# Antibody Substitutions Against Holo-[acyl-carrier-protein] Synthase

The target is holo-[acyl-carrier-protein] synthase from Bacteria, and the binder is an antibody Fv made of a VH and a VL domain.

Target sequence: MLGCDIIEIERIEKSILKFGDNFLKHILSDNEIVLYNKRGKKAEFAAGRFAAKEAVSKALGTGIGIDYRFTDIEILPNEHGKPYVYLKSQKKENIEISISHSRMNAVAVCIIKEAE

Starting design, VH and VL: VH: DVQLQESGPSLVKPSQTLSLTCSVTGDSLTLDFWSWIRKFPGNRLEYMGYVFYDGRAYYNPSLKSRISITRDTSKNQYYLDLNSVTTEDTATYYCANLLDEYWGQGTLVTVSA VL: DIVLTQSPATLSVTPGNSVSLSCRASQSVSNRLHWYQQKSHESPRLLIKFASESVSGIPSRFSGSGSGTDFTLSINSVETEDFGMYFCQQDGFMPVTFGGGTKLEIK

Residues are numbered sequentially along each chain. None of these binders was made or tested in a laboratory: the structures, and every statement about how well a design binds, are computed predictions.

## VL R32->Y

This substitution replaced a charged side chain in CDR-L1 with an aromatic one. The mutant was about as good a predicted binder as the baseline, which stayed in place. VL R32 had used its side chain to hydrogen-bond to the backbone of the target's L17 and K18. Y32 lost those bonds but lay against the same two residues. Contact through the ring may have made up for the lost hydrogen bonds.

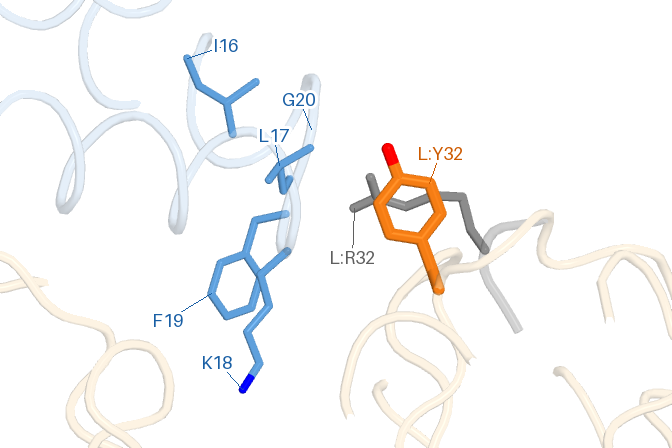
VL R32->Y with target residues I16, L17, K18, F19 and G20; the old side chain is gray, the new one orange and the target blue. In every panel, a dashed line is a polar contact in that particular model; some don't hold up in repeat predictions, and the text doesn't count them.

## VH S28->Y/T30->S/Y50->W/G55->T

Two of these substitutions were in CDR-H1 (S28->Y and T30->S) and two in CDR-H2 (Y50->W and G55->T). Together they gave a poorer predicted binder, so none was kept. In the baseline only Y50 came near the target, lightly touching N22 and H26; the other three had no lasting contact. The mutant's placement on the target was too uncertain for its new contacts to be read. The four changes were made together, so the loss cannot be pinned on any one of them.

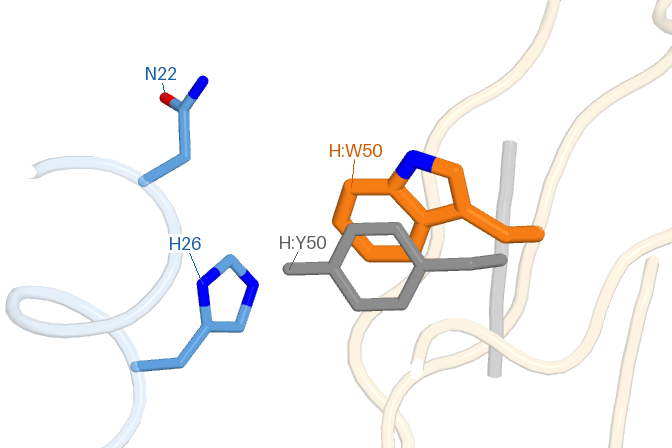
VH Y50->W with target residues N22 and H26.

## VL D91->E

In CDR-L3, this substitution lengthened an acidic side chain by one carbon and kept its negative charge. The mutant was predicted to bind about as well as the baseline, which was retained. D91 had made only slight contact with the target's K18, and the modelled position of E91 was not reliable enough to interpret. With the charge unchanged and so little contact at the outset, a small effect is unsurprising.

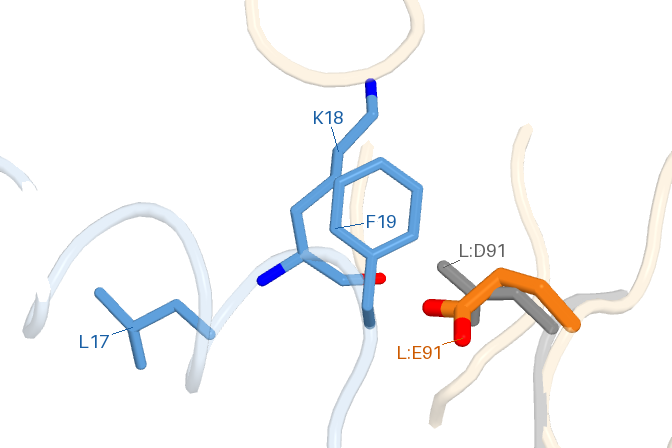
VL D91->E, laid onto the earlier design's pose, with target residues L17, K18 and F19.

## VH Y50->S

Here the CDR-H2 tyrosine was changed on its own, to a small polar serine. The result was a poorer predicted binder, and Y50 remained. The tyrosine had just reached N22 and H26 on the target; no dependable placement emerged for the serine mutant. Serine keeps a hydroxyl but has no ring, so the likely cost was the loss of a large side chain facing H26.

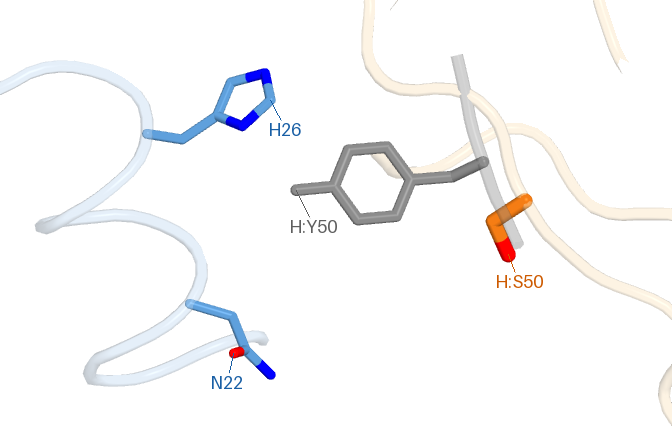
VH Y50->S with target residues N22 and H26.

## VL D91->T

This substitution returned to CDR-L3, this time replacing the acid with a neutral, polar threonine. The mutant was a far better predicted binder and became the new baseline. The gain did not come from T91 itself, which made no steady contact in this model. Instead the whole binder shifted on the target. VH Y53 now hydrogen-bonded to E54 and lay against F70, while VH D54 met R69. Removing the negative charge may have allowed this new placement, since glutamate, which kept the charge, had brought no such gain.

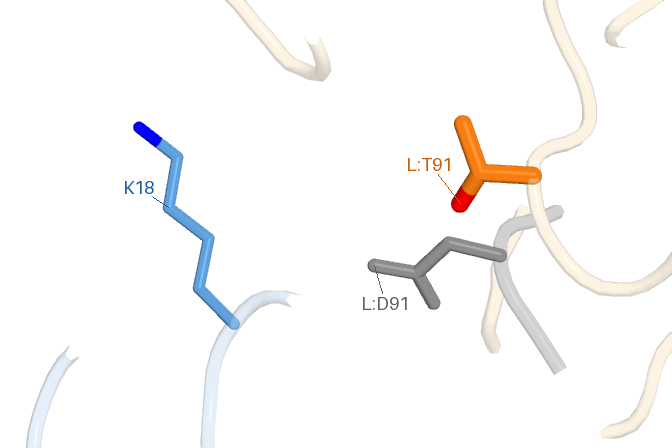
VL D91->T with target residue K18.

## VH E101->D

This CDR-H3 substitution shortened an acidic side chain while preserving its charge. It gave a better predicted binder, and D101 was carried forward with VL T91. In the shifted pose, neither E101 nor D101 had a steady contact with the target. The contacts therefore do not explain the improvement.

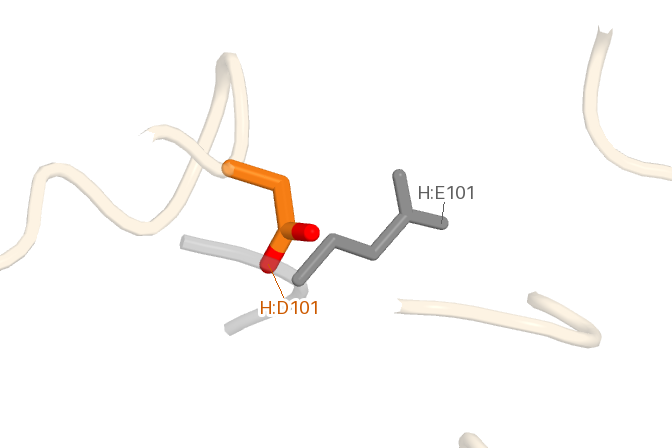
VH E101->D, with no target residue close enough to be drawn.

## VH F52->Y/L99->I/D100->S and VL F50->N

These substitutions touched CDR-H2 (F52), CDR-H3 (L99 and D100) and CDR-L2 (VL F50). The combination was a poorer predicted binder, and the baseline was unchanged. Y52 still covered H26, I27 and F70 but lost F23. I99 kept S15 and added F19, whereas S100 gave up a salt bridge with R11. VL N50 held L17 but lost K18. Elsewhere, VH D32 also lost its salt bridge with R11. Weaker charge pairing with R11 is a plausible contributor, but the individual effects cannot be separated.

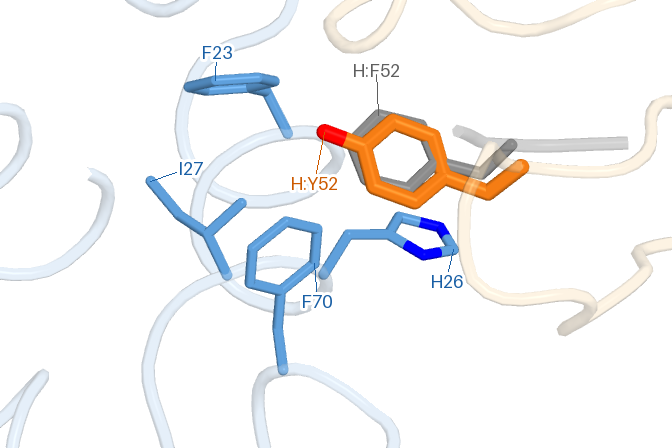
VH F52->Y with target residues F23, H26, I27 and F70.

## VH F52->N

This mutant tested the same CDR-H2 position alone, replacing a large, greasy ring with a small polar amide. It was a far poorer predicted binder, so F52 stayed. The phenylalanine had covered F23, H26, I27 and F70 on the target, and the asparagine mutant had no trustworthy placement. Asparagine is probably too small and too polar to fill a largely hydrophobic site.

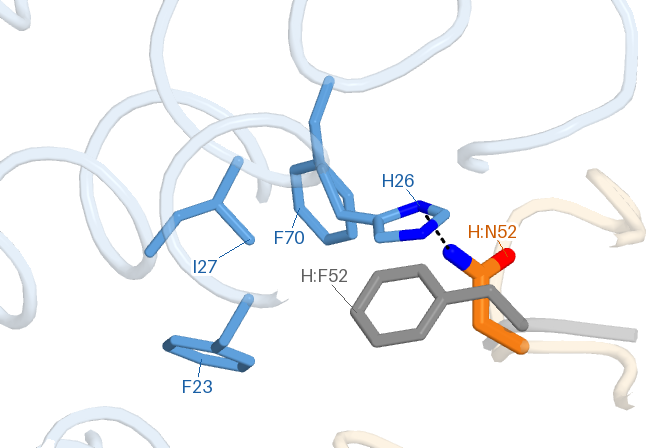
VH F52->N with target residues F23, H26, I27 and F70.

## VH Y50->M

Next, the CDR-H2 tyrosine gave way to methionine, which is flexible, nonpolar and fairly large. The mutant was a far poorer predicted binder and was not kept. In the current baseline, Y50 both hydrogen-bonded to H26 and lay against it; M50 had no steady contact. VH D32 also lost its salt bridge with R11, and VH Y53 its contact with F50. Bulk alone appears not to be enough here: methionine cannot replace the tyrosine's hydrogen bond.

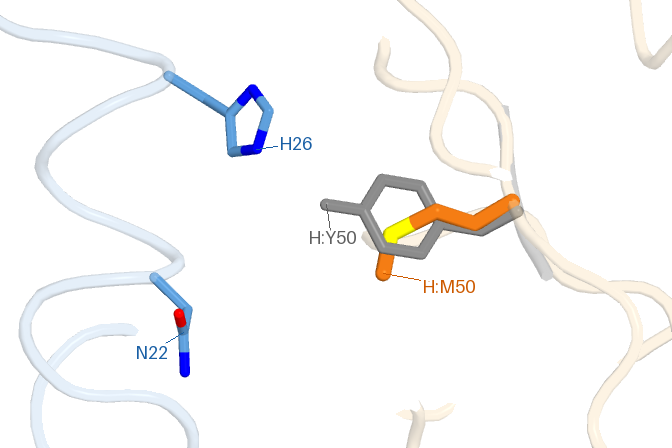
VH Y50->M with target residues N22 and H26.

## VH F33->L and VL R32->K/T91->S/M94->L

This group combined one CDR-H1 substitution with three in the VL, at CDR-L1 and CDR-L3. It produced a poorer predicted binder, leaving the baseline as it was. L33 kept F19 but lost F23 and H26. VL K32 still hydrogen-bonded to the backbone of L17 but no longer to that of I16, and it lost its packing against K18. VL S91 kept the contacts T91 had in this baseline, including a hydrogen bond to the backbone of K18, and L94 still met N22. VH D100 lost its salt bridge with R11. The reduced reach of K32 may have contributed, but the grouping leaves this open.

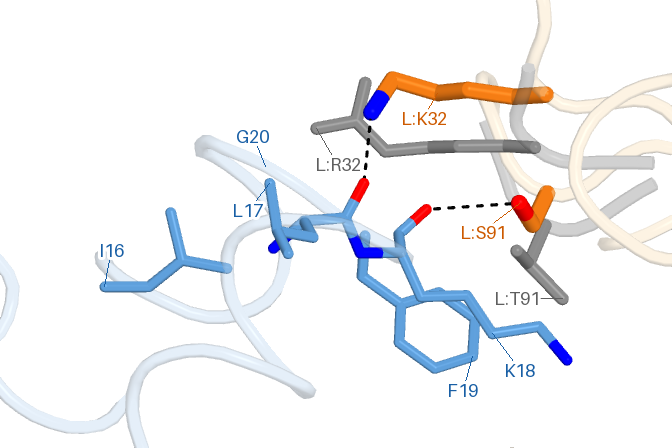
VL R32->K and T91->S with target residues I16, L17, K18, F19 and G20.

## VL R32->D

This single substitution in CDR-L1 exchanged a long basic side chain for a short acidic one. The mutant was a poorer predicted binder, and R32 was retained. The arginine had hydrogen-bonded to the backbone of I16 and L17 and lain along K18; D32 only grazed L17 and K18. An acid near a lysine might look attractive, but aspartate is probably too short to replace the arginine's contacts.

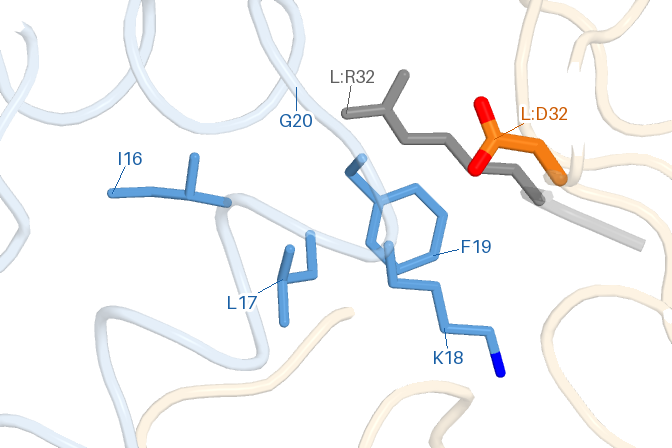
VL R32->D with target residues I16, L17, K18, F19 and G20.

## VH Y50->D/F52->L/D54->G/L99->I

Three of these substitutions were in CDR-H2 and the fourth, L99->I, was in CDR-H3. Together they made a far poorer predicted binder, and all were dropped. The baseline side chains had met H26 (Y50), the F23, H26, I27 and F70 patch (F52), I64, R69 and F70 (D54), and S15 (L99). The mutant's pose was too uncertain to show what replaced them. Losing both CDR-H2 rings at once is a reasonable suspect, though not an isolated cause.

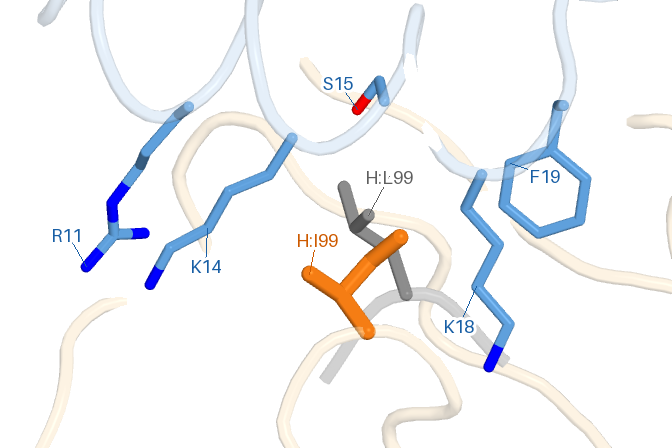
VH L99->I with target residues R11, K14, S15, K18 and F19.

## VH L31->I/F52->M/R56->L and VL R32->G

These substitutions spanned CDR-H1, CDR-H2 and CDR-L1. The mutant was a poorer predicted binder, so the baseline carried on. I31 kept its contacts and added packing on R11. M52 held F23 and H26 but lost I27 and F70. L56 touched H26 and R69 without bringing a positive charge near R69. VL G32, with no side chain to reach out, lost every steady contact. The shrunken contacts at VH 52 and VL 32 fit the decline, but their shares are unknown.

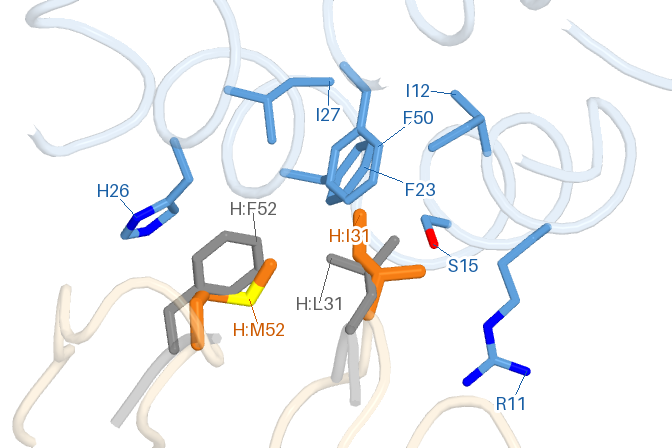
VH L31->I and F52->M with target residues R11, I12, S15, F23, H26, I27 and F50.

## VH F33->L/R56->S and VL M94->L/V96->F

Here VH changes in CDR-H1 and CDR-H2 were joined by two in CDR-L3. The combination was a better predicted binder, and all four substitutions entered the new baseline. L33 kept only F19, and VL L94 still met N22. S56 hydrogen-bonded to H26 and packed against R69, replacing an arginine that had placed like charge near R69. VL F96 gained contact with F19, which V96 had not reached. Relief of the charge clash and the added aromatic contact are both plausible sources of the gain, but this mutant alone cannot divide the credit.

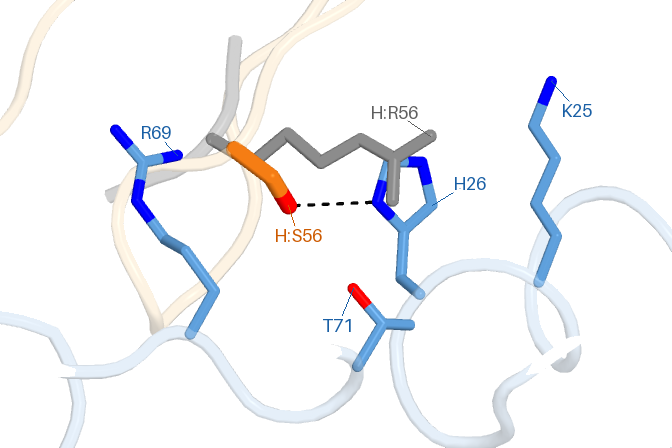
VH R56->S with target residues K25, H26, R69 and T71.

## VH S56->R

This substitution restored arginine at the CDR-H2 position while keeping the other recent changes. It was a poorer predicted binder, so S56 stayed. R56 packed on H26 and R69, and its side chain hydrogen-bonded to the backbone of K25. Yet Y53 lost its hydrogen bond to E54, and D54 and G55 lost backbone hydrogen bonds to R69. Repulsion between the two arginines may have disturbed this neighborhood. The result isolates a predicted benefit of serine over arginine in this baseline.

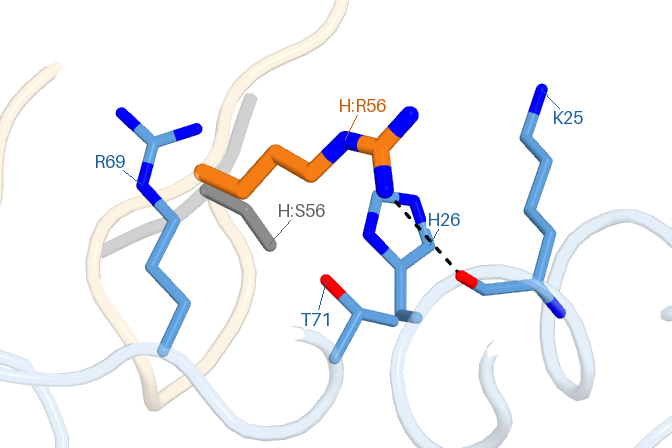
VH S56->R with target residues K25, H26, R69 and T71.

## VH L33->I/S56->E/L99->Q/D100->A

The last group changed one residue in CDR-H1, one in CDR-H2 and two in CDR-H3. It was a far poorer predicted binder, and the baseline was kept. I33 still met F19, and E56 kept contact with H26 and R69. Q99 exchanged packing on K18 for hydrogen bonds to S15 and the backbone of R11. A100, however, lost D100's salt bridges with K14 and K18, and D32 lost its own with K18. Losing acidic partners for these lysines is a likely factor, though not an isolated one.

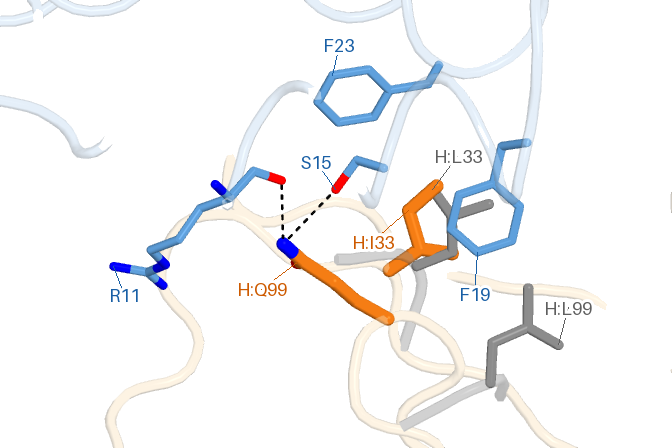
VH L99->Q and L33->I, with the old binder laid onto the new pose and target residues R11, S15, F19 and F23.

## The best design

The overall best was the baseline that entered the last two comparisons. It carries VH F33->L/R56->S/E101->D and VL D91->T/M94->L/V96->F, and it is a far better predicted binder than the starting design.

Final design, VH and VL: VH: DVQLQESGPSLVKPSQTLSLTCSVTGDSLTLDLWSWIRKFPGNRLEYMGYVFYDGSAYYNPSLKSRISITRDTSKNQYYLDLNSVTTEDTATYYCANLLDDYWGQGTLVTVSA VL: DIVLTQSPATLSVTPGNSVSLSCRASQSVSNRLHWYQQKSHESPRLLIKFASESVSGIPSRFSGSGSGTDFTLSINSVETEDFGMYFCQQTGFLPFTFGGGTKLEIK

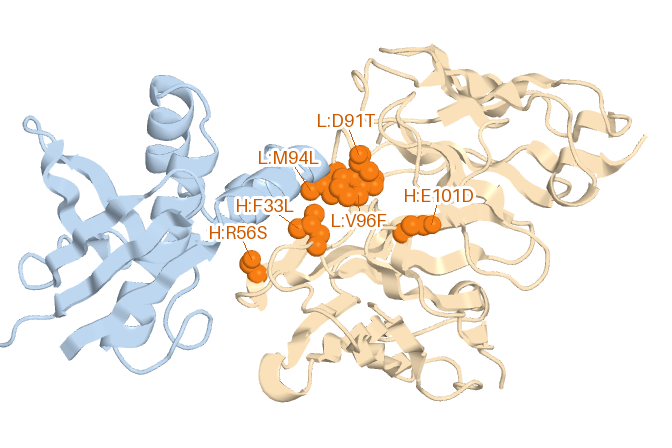
The whole final complex, with the target pale blue, the binder pale orange and the side chains that differ from the start shown as orange spheres.

## What this target wants from a binder

The predictions favor a CDR-H2 built around two aromatic residues. VH Y50 should offer both a ring and a hydrogen bond to H26: serine and methionine each failed to match it alone, and tryptophan and aspartate appeared only in poorer groups. VH F52 suits the patch formed by F23, H26, I27 and F70. Asparagine was much poorer there, while tyrosine, leucine and methionine were tried only in groups that lost ground.

Near R69, a small polar residue at VH 56 is favored over arginine; avoid adding positive charge there. Acidic VH D32 and D100 are well suited to the target's basic K14 and K18. Both replacements of D100 came in poorer groups, so its importance is likely but not isolated.

On the VL, R32 is a sound choice because it can reach the backbone of the helix around L17 and K18. Tyrosine was comparable in the original pose, but aspartate was poorer in a later one. At VL 91, threonine is strongly favored over the original acid. An aromatic residue at VL 96 can cover F19, although its benefit was never separated from its companions. The preference for aspartate at VH 101 is worth keeping, but its cause remains unexplained.